# Fitting an antibody to a helix and its tail

How does an antibody grip a helix whose small alanines lie among long, charged side chains, and which trails off into a polar loop? That is the problem posed by this site on the KfrA N-terminal DNA-binding domain-containing protein from Caulobacteraceae.

Target sequence: MTTSTIERAYQLARAGHVPNVATLKQRLKADGCRAVDALLAPRSIRGHLEAICAATYQGSGAEPQT

Starting antibody Fv: VH: EVQLVESGGGLVQPGRSLRLSCAASGFTSDSYLSNWVRQAPGKGLEWVSGITSNEDLISYADSVQGRFTISRDNGKNSLYLQMNSLRAEDTALYFCAKRLRKDGPGIPLDVWGQGTMVTVSS VL: QSELTQPRSVSGSPGQSVTISCTGSSSFSISNVNVHWYQQHPGKAPKLLISGNSYRASGVPDRFSGSKSGNTASLTISGLQAEDEADYYCQSFNTDTLRLVFGTGTDVTVL

Folding the sequences together gives this model.
């Protein structure tokens, strides 16, 4: 269960469809993943996921994300 | 309008230490100073180290891991690189650089300083 | 061995187009990460040209364009001008090692 949420987080971040961890959390909750806020709270996990989202995000390009 | 100025370079012998500083002016947030990039004479760009504003992510190139330490002082709009156990192959012009957007370590570098020269030689 | 490979040099006459490739290695693919481009004139700091594969930085002429297909990114300079003579670097990010990666660099000569 907890491993599934973290694995899903990295999958979504690497897919390039979310711009940041805040949006990533929203997507994971909508997908029914458990304990999203608690599991993504550690700084190392949060920092890693933020970096992946920033590197992969393929948004509109006209609307930069912070 | 944004300006970055590096300092602390010099000529040192192998095995010695140097501390580089980068001061930023002309912007209202210190969250953008993030990276050191070096360029050996006549060579290409080599990324050295990066840090986020909240220090959630700190990373180093393999060639400097364990010898260099990046740090920042948000109150002074400053970025630092402590370089220990210097080797001849660390000889380079060292640039600091600001991220284009507020946070996110993979964001491109839009403002660079002019560099400070480090020469490691017997 | 370099994670991002560029040709050592390219050249063109004024008004022509040149294209610079930036190719990932077997150990580092750029197909799913963004690529950025920098221009560096001799004795100067690098300057951001293109971010996010194709978006020109502020003040960059529209004769500079970027694209990416598969494991290769490209910078095209159309209508080549004398001031375009410089070194050009691509840059991406390794999401496994959390490291920025610069390409090997390309010397553009205007004939």
């Amino acid at each position: 269960m907890t491993t599934s949420t973290i694995e899903r987080a990295y999958q979504l971040a690497r897919a390039g469809h979310v711009p940041n961890v805040a949006t990533l959390k929203q997507r994971l909750k909508a997908d029914g993943c458990r304990a999203v806020d608690a599991l993504l709270a550690p700084r190392s996990i949060r920092g890693h996921l933020e970096a992946i989202c920033a590197a992969t995000y393929q948004g509109s390009g006209a609307e930069p994300q912070t | 309008e944004v300006q970055l100025v590096e300092s602390g370079g010099g000529l040192v012998q192998p095995g010695r230490s140097l501390r580089l500083s980068c001061a930023a002016s002309g912007f209202t947030s210190d969250s953008y100073l993030s990276n050191w990039v070096r360029q050996a004479p006549g060579k290409g760009l080599e990324w050295v180290s990066g840090i986020t504003s909240n220090e959630d992510l700190i990373s180093y190139a393999d060639s400097v891991q364990g010898r260099f330490t990046i740090s920042r002082d948000n109150g002074k709009n400053s970025l630092y690189l402590q370089m220990n156990s210097l080797r001849a192959e660390d000889t380079a012009l060292y640039f600091c650089a600001k991220r284009l957007r507020k946070d996110g370590p993979g964001i491109p570098l839009d403002v660079w300083g002019q560099g400070t020269m480090v020469t490691v030689s017997s | 061995q370099s994670e991002l490979t560029q040709p050592r040099s390219v050249s063109g006459s004024p008004g022509q187009s040149v294209t610079i490739s930036c190719t990932g290695s077997s150990s580092f693919s750029i197909s799913n990460v963004n690529v950025h481009w920098y221009q560096q004139h001799p004795g100067k700091a690098p300057k951001l040209l293109i971010s996010g594969n194709s978006y020109r930085a502020s003040g960059v002429p529209d004769r500079f364009s970027g694209s990416k297909s598969g494991n290769t990114a490209s910078l095209t300079i159309s209508g080549l001008q004398a001031e375009d003579e410089a070194d050009y670097y691509c840059q991406s990010f390794n999401t496994d090692t959390l490291r920025l990666v610069f390409g090997t660099g390309t010397d553009v000569t205007v004939l």

Antibody residues are marked HC (heavy chain) or LC (light chain) and numbered sequentially along each chain; unmarked residues belong to the target. Every structure is computed, and every effect comes from comparing modelled interfaces rather than from measurement. Each round mutates the working design, the best version so far.

## HC Gly104 to Thr

HC Gly104, in CDR-H3, only grazes target Ala54. How does threonine here affect binding?

It improves predicted binding and joins the working design. The threonine makes no lasting contact, but HC Tyr32 now rests against Glu50. The benefit may be indirect, with a less flexible residue reshaping the loop.

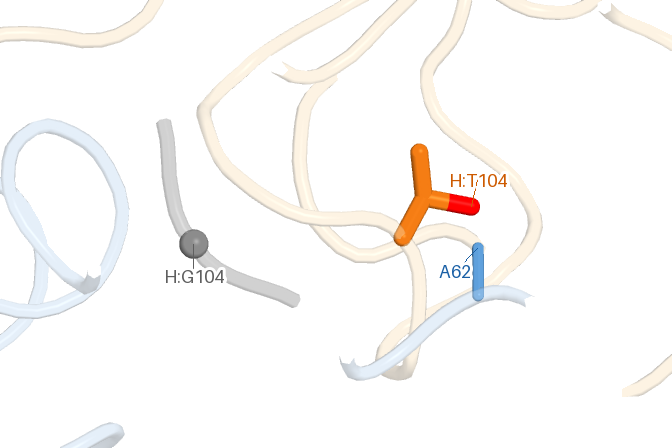
HC Gly104 to Thr near target Ala62, with the old binder overlaid on the new pose (old residue gray, new orange, target blue). Only one of the repeated predictions is pictured each time, with dashes for its possible hydrogen bonds; the discussion ignores those that don't recur across predictions.

## HC Tyr32 to Phe and LC Asn34 to Asp

HC Tyr32 in CDR-H1 touches Glu50, while LC Asn34 in CDR-L1 hydrogen-bonds to the backbone of Ala55 and Tyr57. Will phenylalanine and aspartate, respectively, let the antibody engage more strongly?

No, the prediction is far weaker binding, and both are dropped. No reliable pose emerges. Aspartate lacks asparagine's side-chain hydrogen-bond donor and phenylalanine lacks tyrosine's hydroxyl, so either could be responsible.

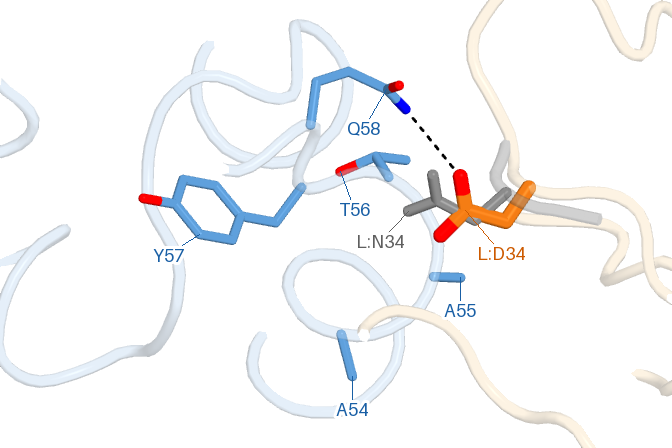
LC Asn34 to Asp beside target Ala54 through Gln58.

## HC Asp56 to Arg

HC Asp56 in CDR-H2 forms salt bridges with Arg43 and Arg46. What does arginine here do to binding?

It weakens modelled binding, so aspartate stays. The new arginine lies against Arg43, and HC Tyr32 loses Glu50. Trading attraction for like-charge repulsion is the likely cause.

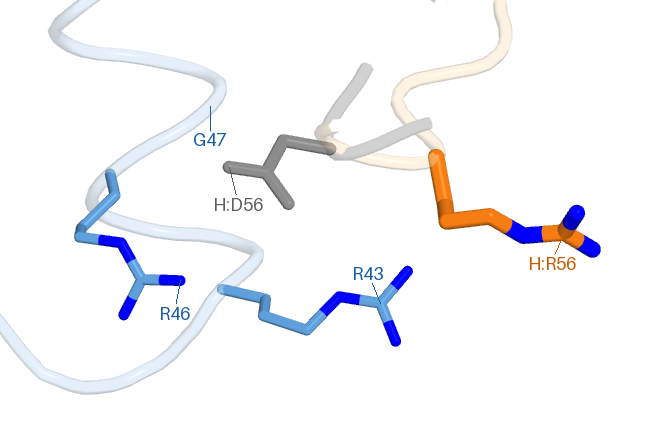
HC Asp56 to Arg with target Arg43, Arg46 and Gly47.

## LC Arg56 to Asn

LC Arg56 in CDR-L2 has no persistent target contact. Does asparagine here affect binding?

It has essentially no predicted effect and is not kept. Asparagine also finds no partner, suggesting that this position lies outside the interface.

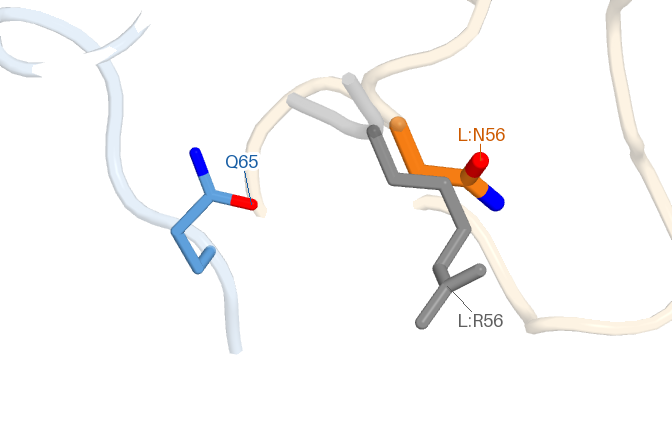
LC Arg56 to Asn near target Gln65.

## LC Phe93 to Val and LC Leu98 to His

In CDR-L3, LC Phe93 covers Ala51 and Ala55, and LC Leu98 leans on His48. Will valine and histidine, respectively, give a stronger hold?

No, the expected hold is far weaker, and the pair is discarded. The complex cannot be modelled with confidence. Valine may be too short to cover the alanines, or histidine too polar for its surroundings.

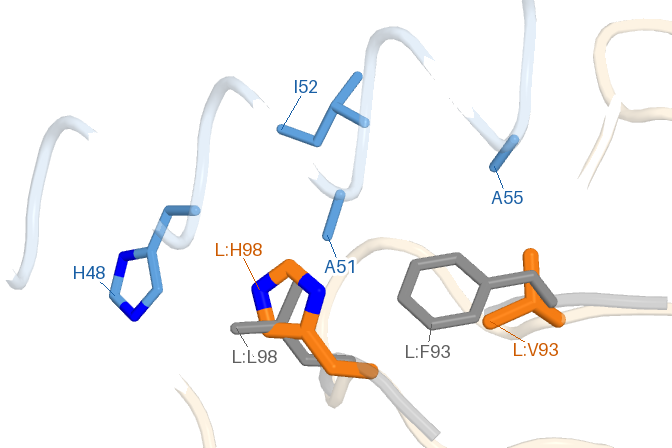
LC Phe93 to Val and LC Leu98 to His with target His48, Ala51, Ile52 and Ala55.

## HC Pro105 to Thr

HC Pro105 in CDR-H3 brushes Ala54 and Tyr57. What does threonine do to binding?

Nothing notable: predicted binding holds steady, and proline stays. Threonine settles against Tyr57, apparently adding too little to matter.

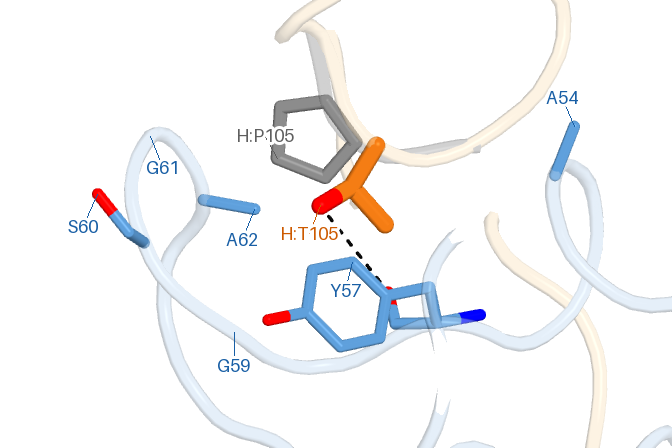
HC Pro105 to Thr with target Ala54, Tyr57 and Gly59 through Ala62.

## HC Pro105 to Arg and HC Ile107 to Leu

HC Pro105 skims Ala54 and Tyr57, while nearby HC Ile107 sits on Ala54 and Ala55. How does binding respond to arginine and leucine, respectively?

It improves in the model, and both mutations are carried forward. Arginine lies along Gln58 and hydrogen-bonds to its backbone, while leucine keeps the Ala54 contact. Reaching the tail may help, though the two contributions are not separated.

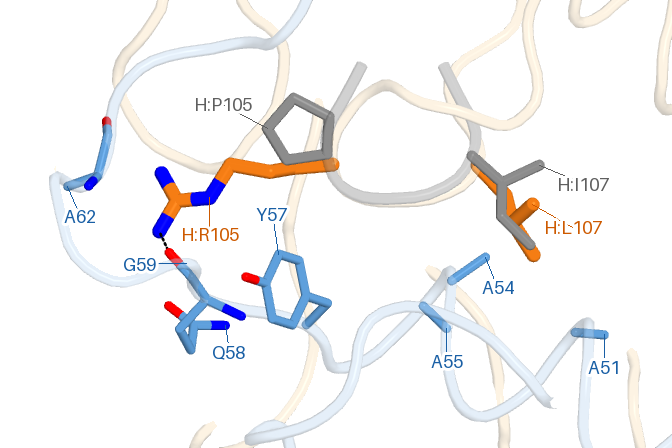
HC Pro105 to Arg and HC Ile107 to Leu near target Ala54, Ala55, Tyr57 and Gln58.

## HC Arg105 to Met

HC Arg105 now holds the backbone of Gln58. Will methionine engage the target more strongly?

No, less strongly by prediction, so arginine remains. Methionine only grazes Ala51 and Ala54, and the pose shifts. Contacts form with Gly47, Glu50 and Ala55, but the hydrogen bonds from HC Gly106 to Ala54 and LC Asn34 to Gln58 disappear. Arginine's polar tip probably helps position the loop.

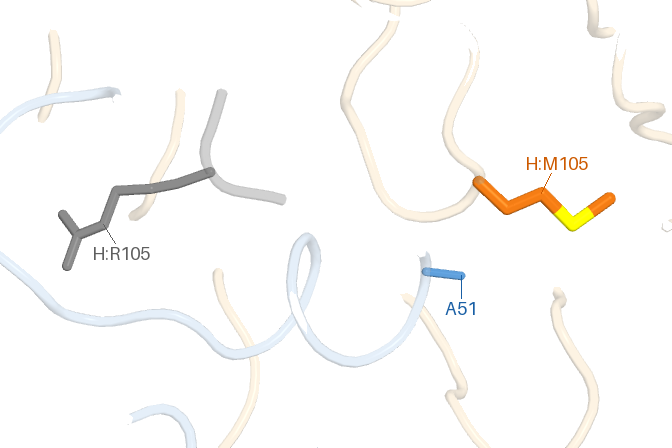
HC Arg105 to Met near target Ala51, with the old binder overlaid on the new pose.

## HC Lys102 to Leu

HC Lys102 in CDR-H3 forms a salt bridge with Glu50. What does leucine do to binding?

Computed binding barely changes, and lysine is retained. Leucine makes no stable contact, so the bridge appears dispensable, perhaps because water competes for both charges.

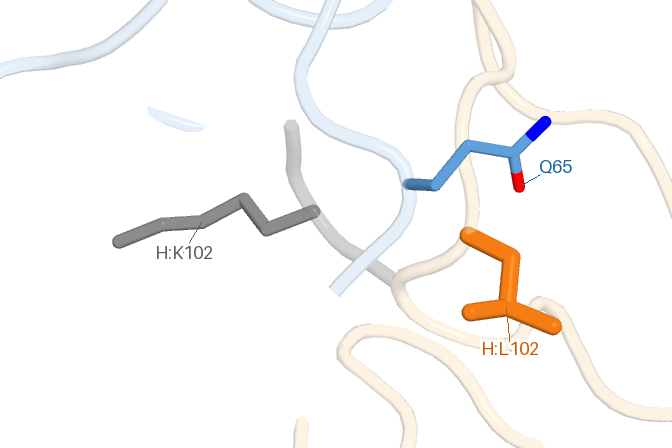
HC Lys102 to Leu near target Gln65, with the old binder overlaid on the new pose.

## HC Glu55 to Leu and LC Asn53 to Pro

HC Glu55 in CDR-H2 lightly touches Arg43, as LC Asn53 in CDR-L2 does Gln58. How do leucine and proline, respectively, affect binding?

They greatly impair predicted binding and are rejected. Neither keeps a target contact, and HC Arg105 loses its bond to Gln58. These changes hardly explain so large a drop. Proline may distort its loop, or the negative charge near Arg43 may be missed.

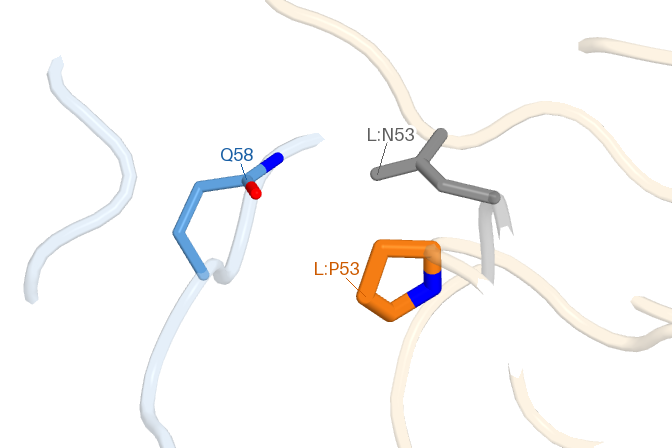
LC Asn53 to Pro beside target Gln58.

## HC Lys102 to Leu and HC Thr104 to Ser

HC Lys102 pairs with Glu50, whereas HC Thr104 has no regular partner. Will leucine and serine, respectively, tighten the grip?

No, the modelled grip is about as strong, and neither is adopted. Leucine touches Glu50 and serine touches Tyr57, while HC Arg105 loses its bond to Gln58. Gains and losses may cancel.

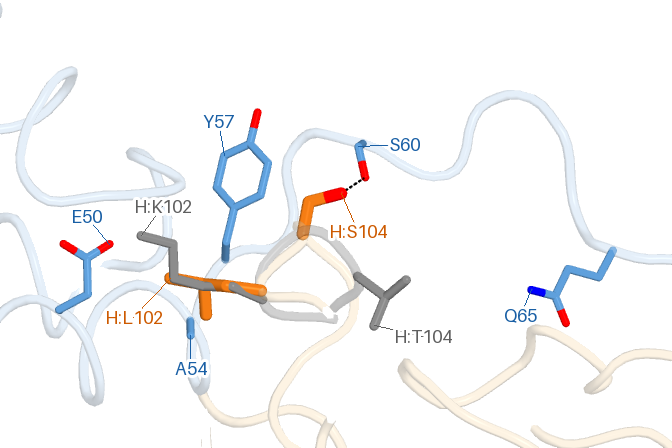
HC Lys102 to Leu and HC Thr104 to Ser near target Glu50, Ala54 and Tyr57.

## HC Gly106 to Tyr

HC Gly106 in CDR-H3 shares a backbone-to-backbone hydrogen bond with Ala54. What does tyrosine do to binding?

It weakens predicted binding, so glycine stays. Tyrosine preserves that bond and adds one to the Gly59 backbone, but HC Arg105 and LC Asn34 lose theirs to Gln58. The ring probably crowds its neighbours.

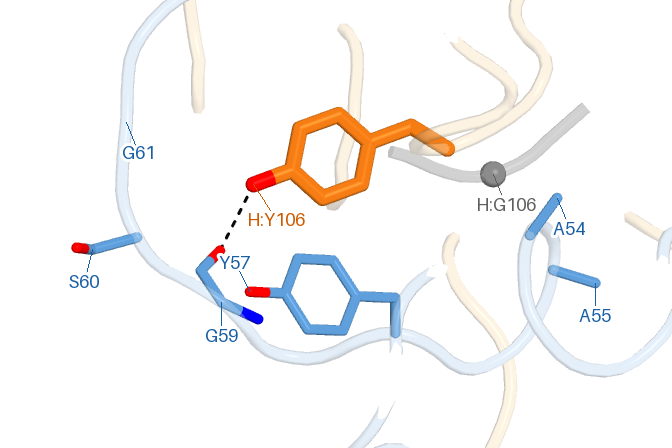
HC Gly106 to Tyr near target Ala54, Tyr57 and Gly59.

## HC Asp103 to Arg and LC Leu98 to Met

HC Asp103 in CDR-H3 makes no sustained contact, and LC Leu98 rests on His48 and Ile52. How does binding fare with arginine and methionine, respectively?

It is predicted to improve, and both enter the working design. Arginine forms a salt bridge with Glu63 and touches Pro64, while methionine keeps leucine's partners. HC Lys102 also reaches Pro64, and both HC Thr104 and the HC Arg105 backbone hydrogen-bond to Glu63. The charge reversal plausibly draws in the acidic tail, although methionine may contribute too.

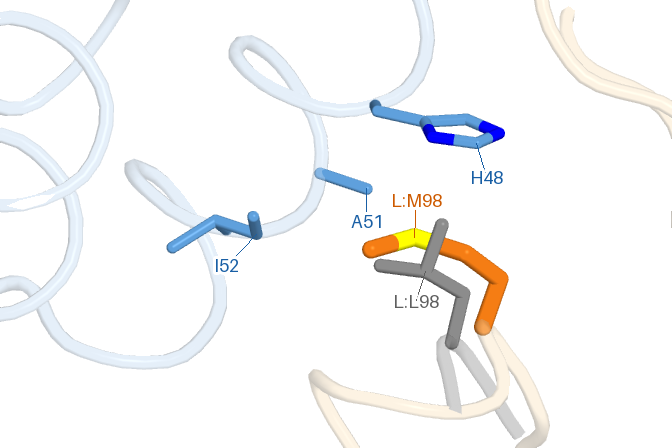
LC Leu98 to Met with target His48, Ala51 and Ile52.

## HC Gly106 to Phe

HC Gly106 still bonds to the Ala54 backbone. Will phenylalanine let the antibody engage more strongly?

No, far less strongly in the model, and glycine is kept. Phenylalanine loses that bond and merely brushes Ala54 and Tyr57. HC Asp56 gains Gly47, but neighbouring CDR-H3 residues lose their packing against Pro64 and Tyr57. Again, a ring seems to disturb the loop's fit.

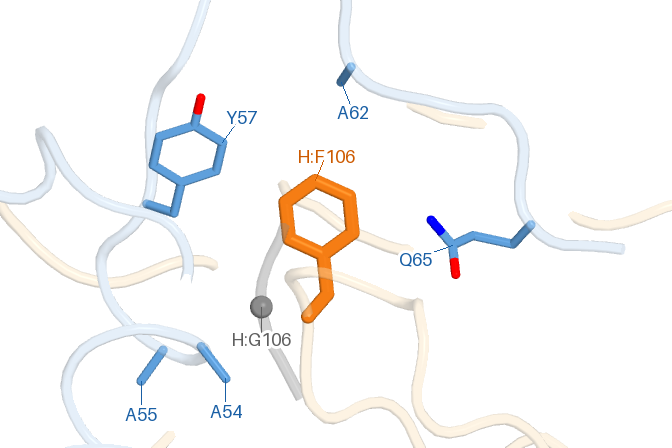
HC Gly106 to Phe near target Ala54, Ala55 and Tyr57.

## LC Tyr55 to Leu

LC Tyr55 in CDR-L2 touches Gly61 in the starting antibody but has no consistent contact in the working design. What does leucine do to binding?

Expected binding stays level, and tyrosine remains. Leucine finds no partner either. HC Thr104 and HC Arg105 lose their hydrogen bonds to Glu63, perhaps offset by the latter meeting Tyr57.

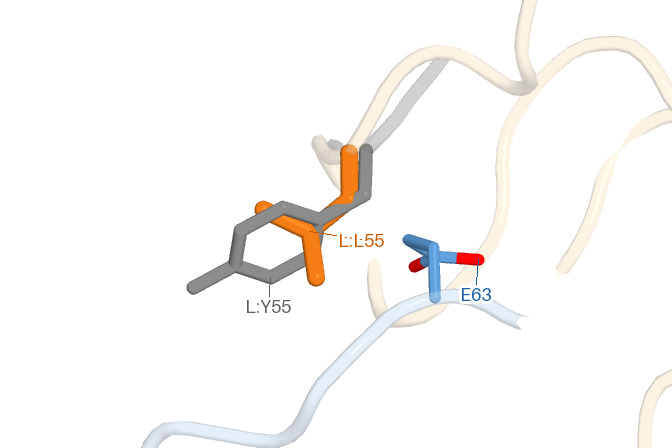
LC Tyr55 to Leu near target Glu63.

## The resulting antibody

The best design combines HC Asp103 to Arg, HC Gly104 to Thr, HC Pro105 to Arg, HC Ile107 to Leu and LC Leu98 to Met. Its interface is confidently modelled, and its predicted binding is far better than the starting antibody's.

Final sequence: VH: EVQLVESGGGLVQPGRSLRLSCAASGFTSDSYLSNWVRQAPGKGLEWVSGITSNEDLISYADSVQGRFTISRDNGKNSLYLQMNSLRAEDTALYFCAKRLRKRTRGLPLDVWGQGTMVTVSS VL: QSELTQPRSVSGSPGQSVTISCTGSSSFSISNVNVHWYQQHPGKAPKLLISGNSYRASGVPDRFSGSKSGNTASLTISGLQAEDEADYYCQSFNTDTMRLVFGTGTDVTVL

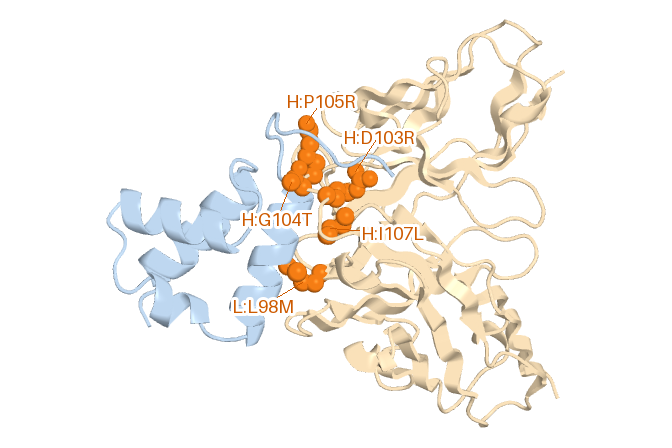
The final complex, with the target pale blue, the antibody pale orange and the mutated side chains as orange spheres.

## What this target wants

Along the helix, the predictions favor nonpolar cover: LC Phe93 over Ala51 and Ala55, HC Leu107 over Ala54 and Ala55, and LC Met98 against His48 and Ile52. HC Tyr32 and LC Asn34 add hydrogen bonds to the target's backbone.

The favored design also matches charges locally. Acidic HC Asp56 faces Arg43 and Arg46, and LC Asp96 faces Arg14. Toward the tail, HC Arg103, HC Thr104 and HC Arg105 supply positive charge and hydrogen-bond donors around Glu63.

The predictions argue against positive charge at HC 56, methionine at HC 105 and aromatic rings in place of HC Gly106. Three pairs of mutations also fare very poorly, with the blame unresolved: HC Phe32 with LC Asp34, LC Val93 with LC His98, and HC Leu55 with LC Pro53.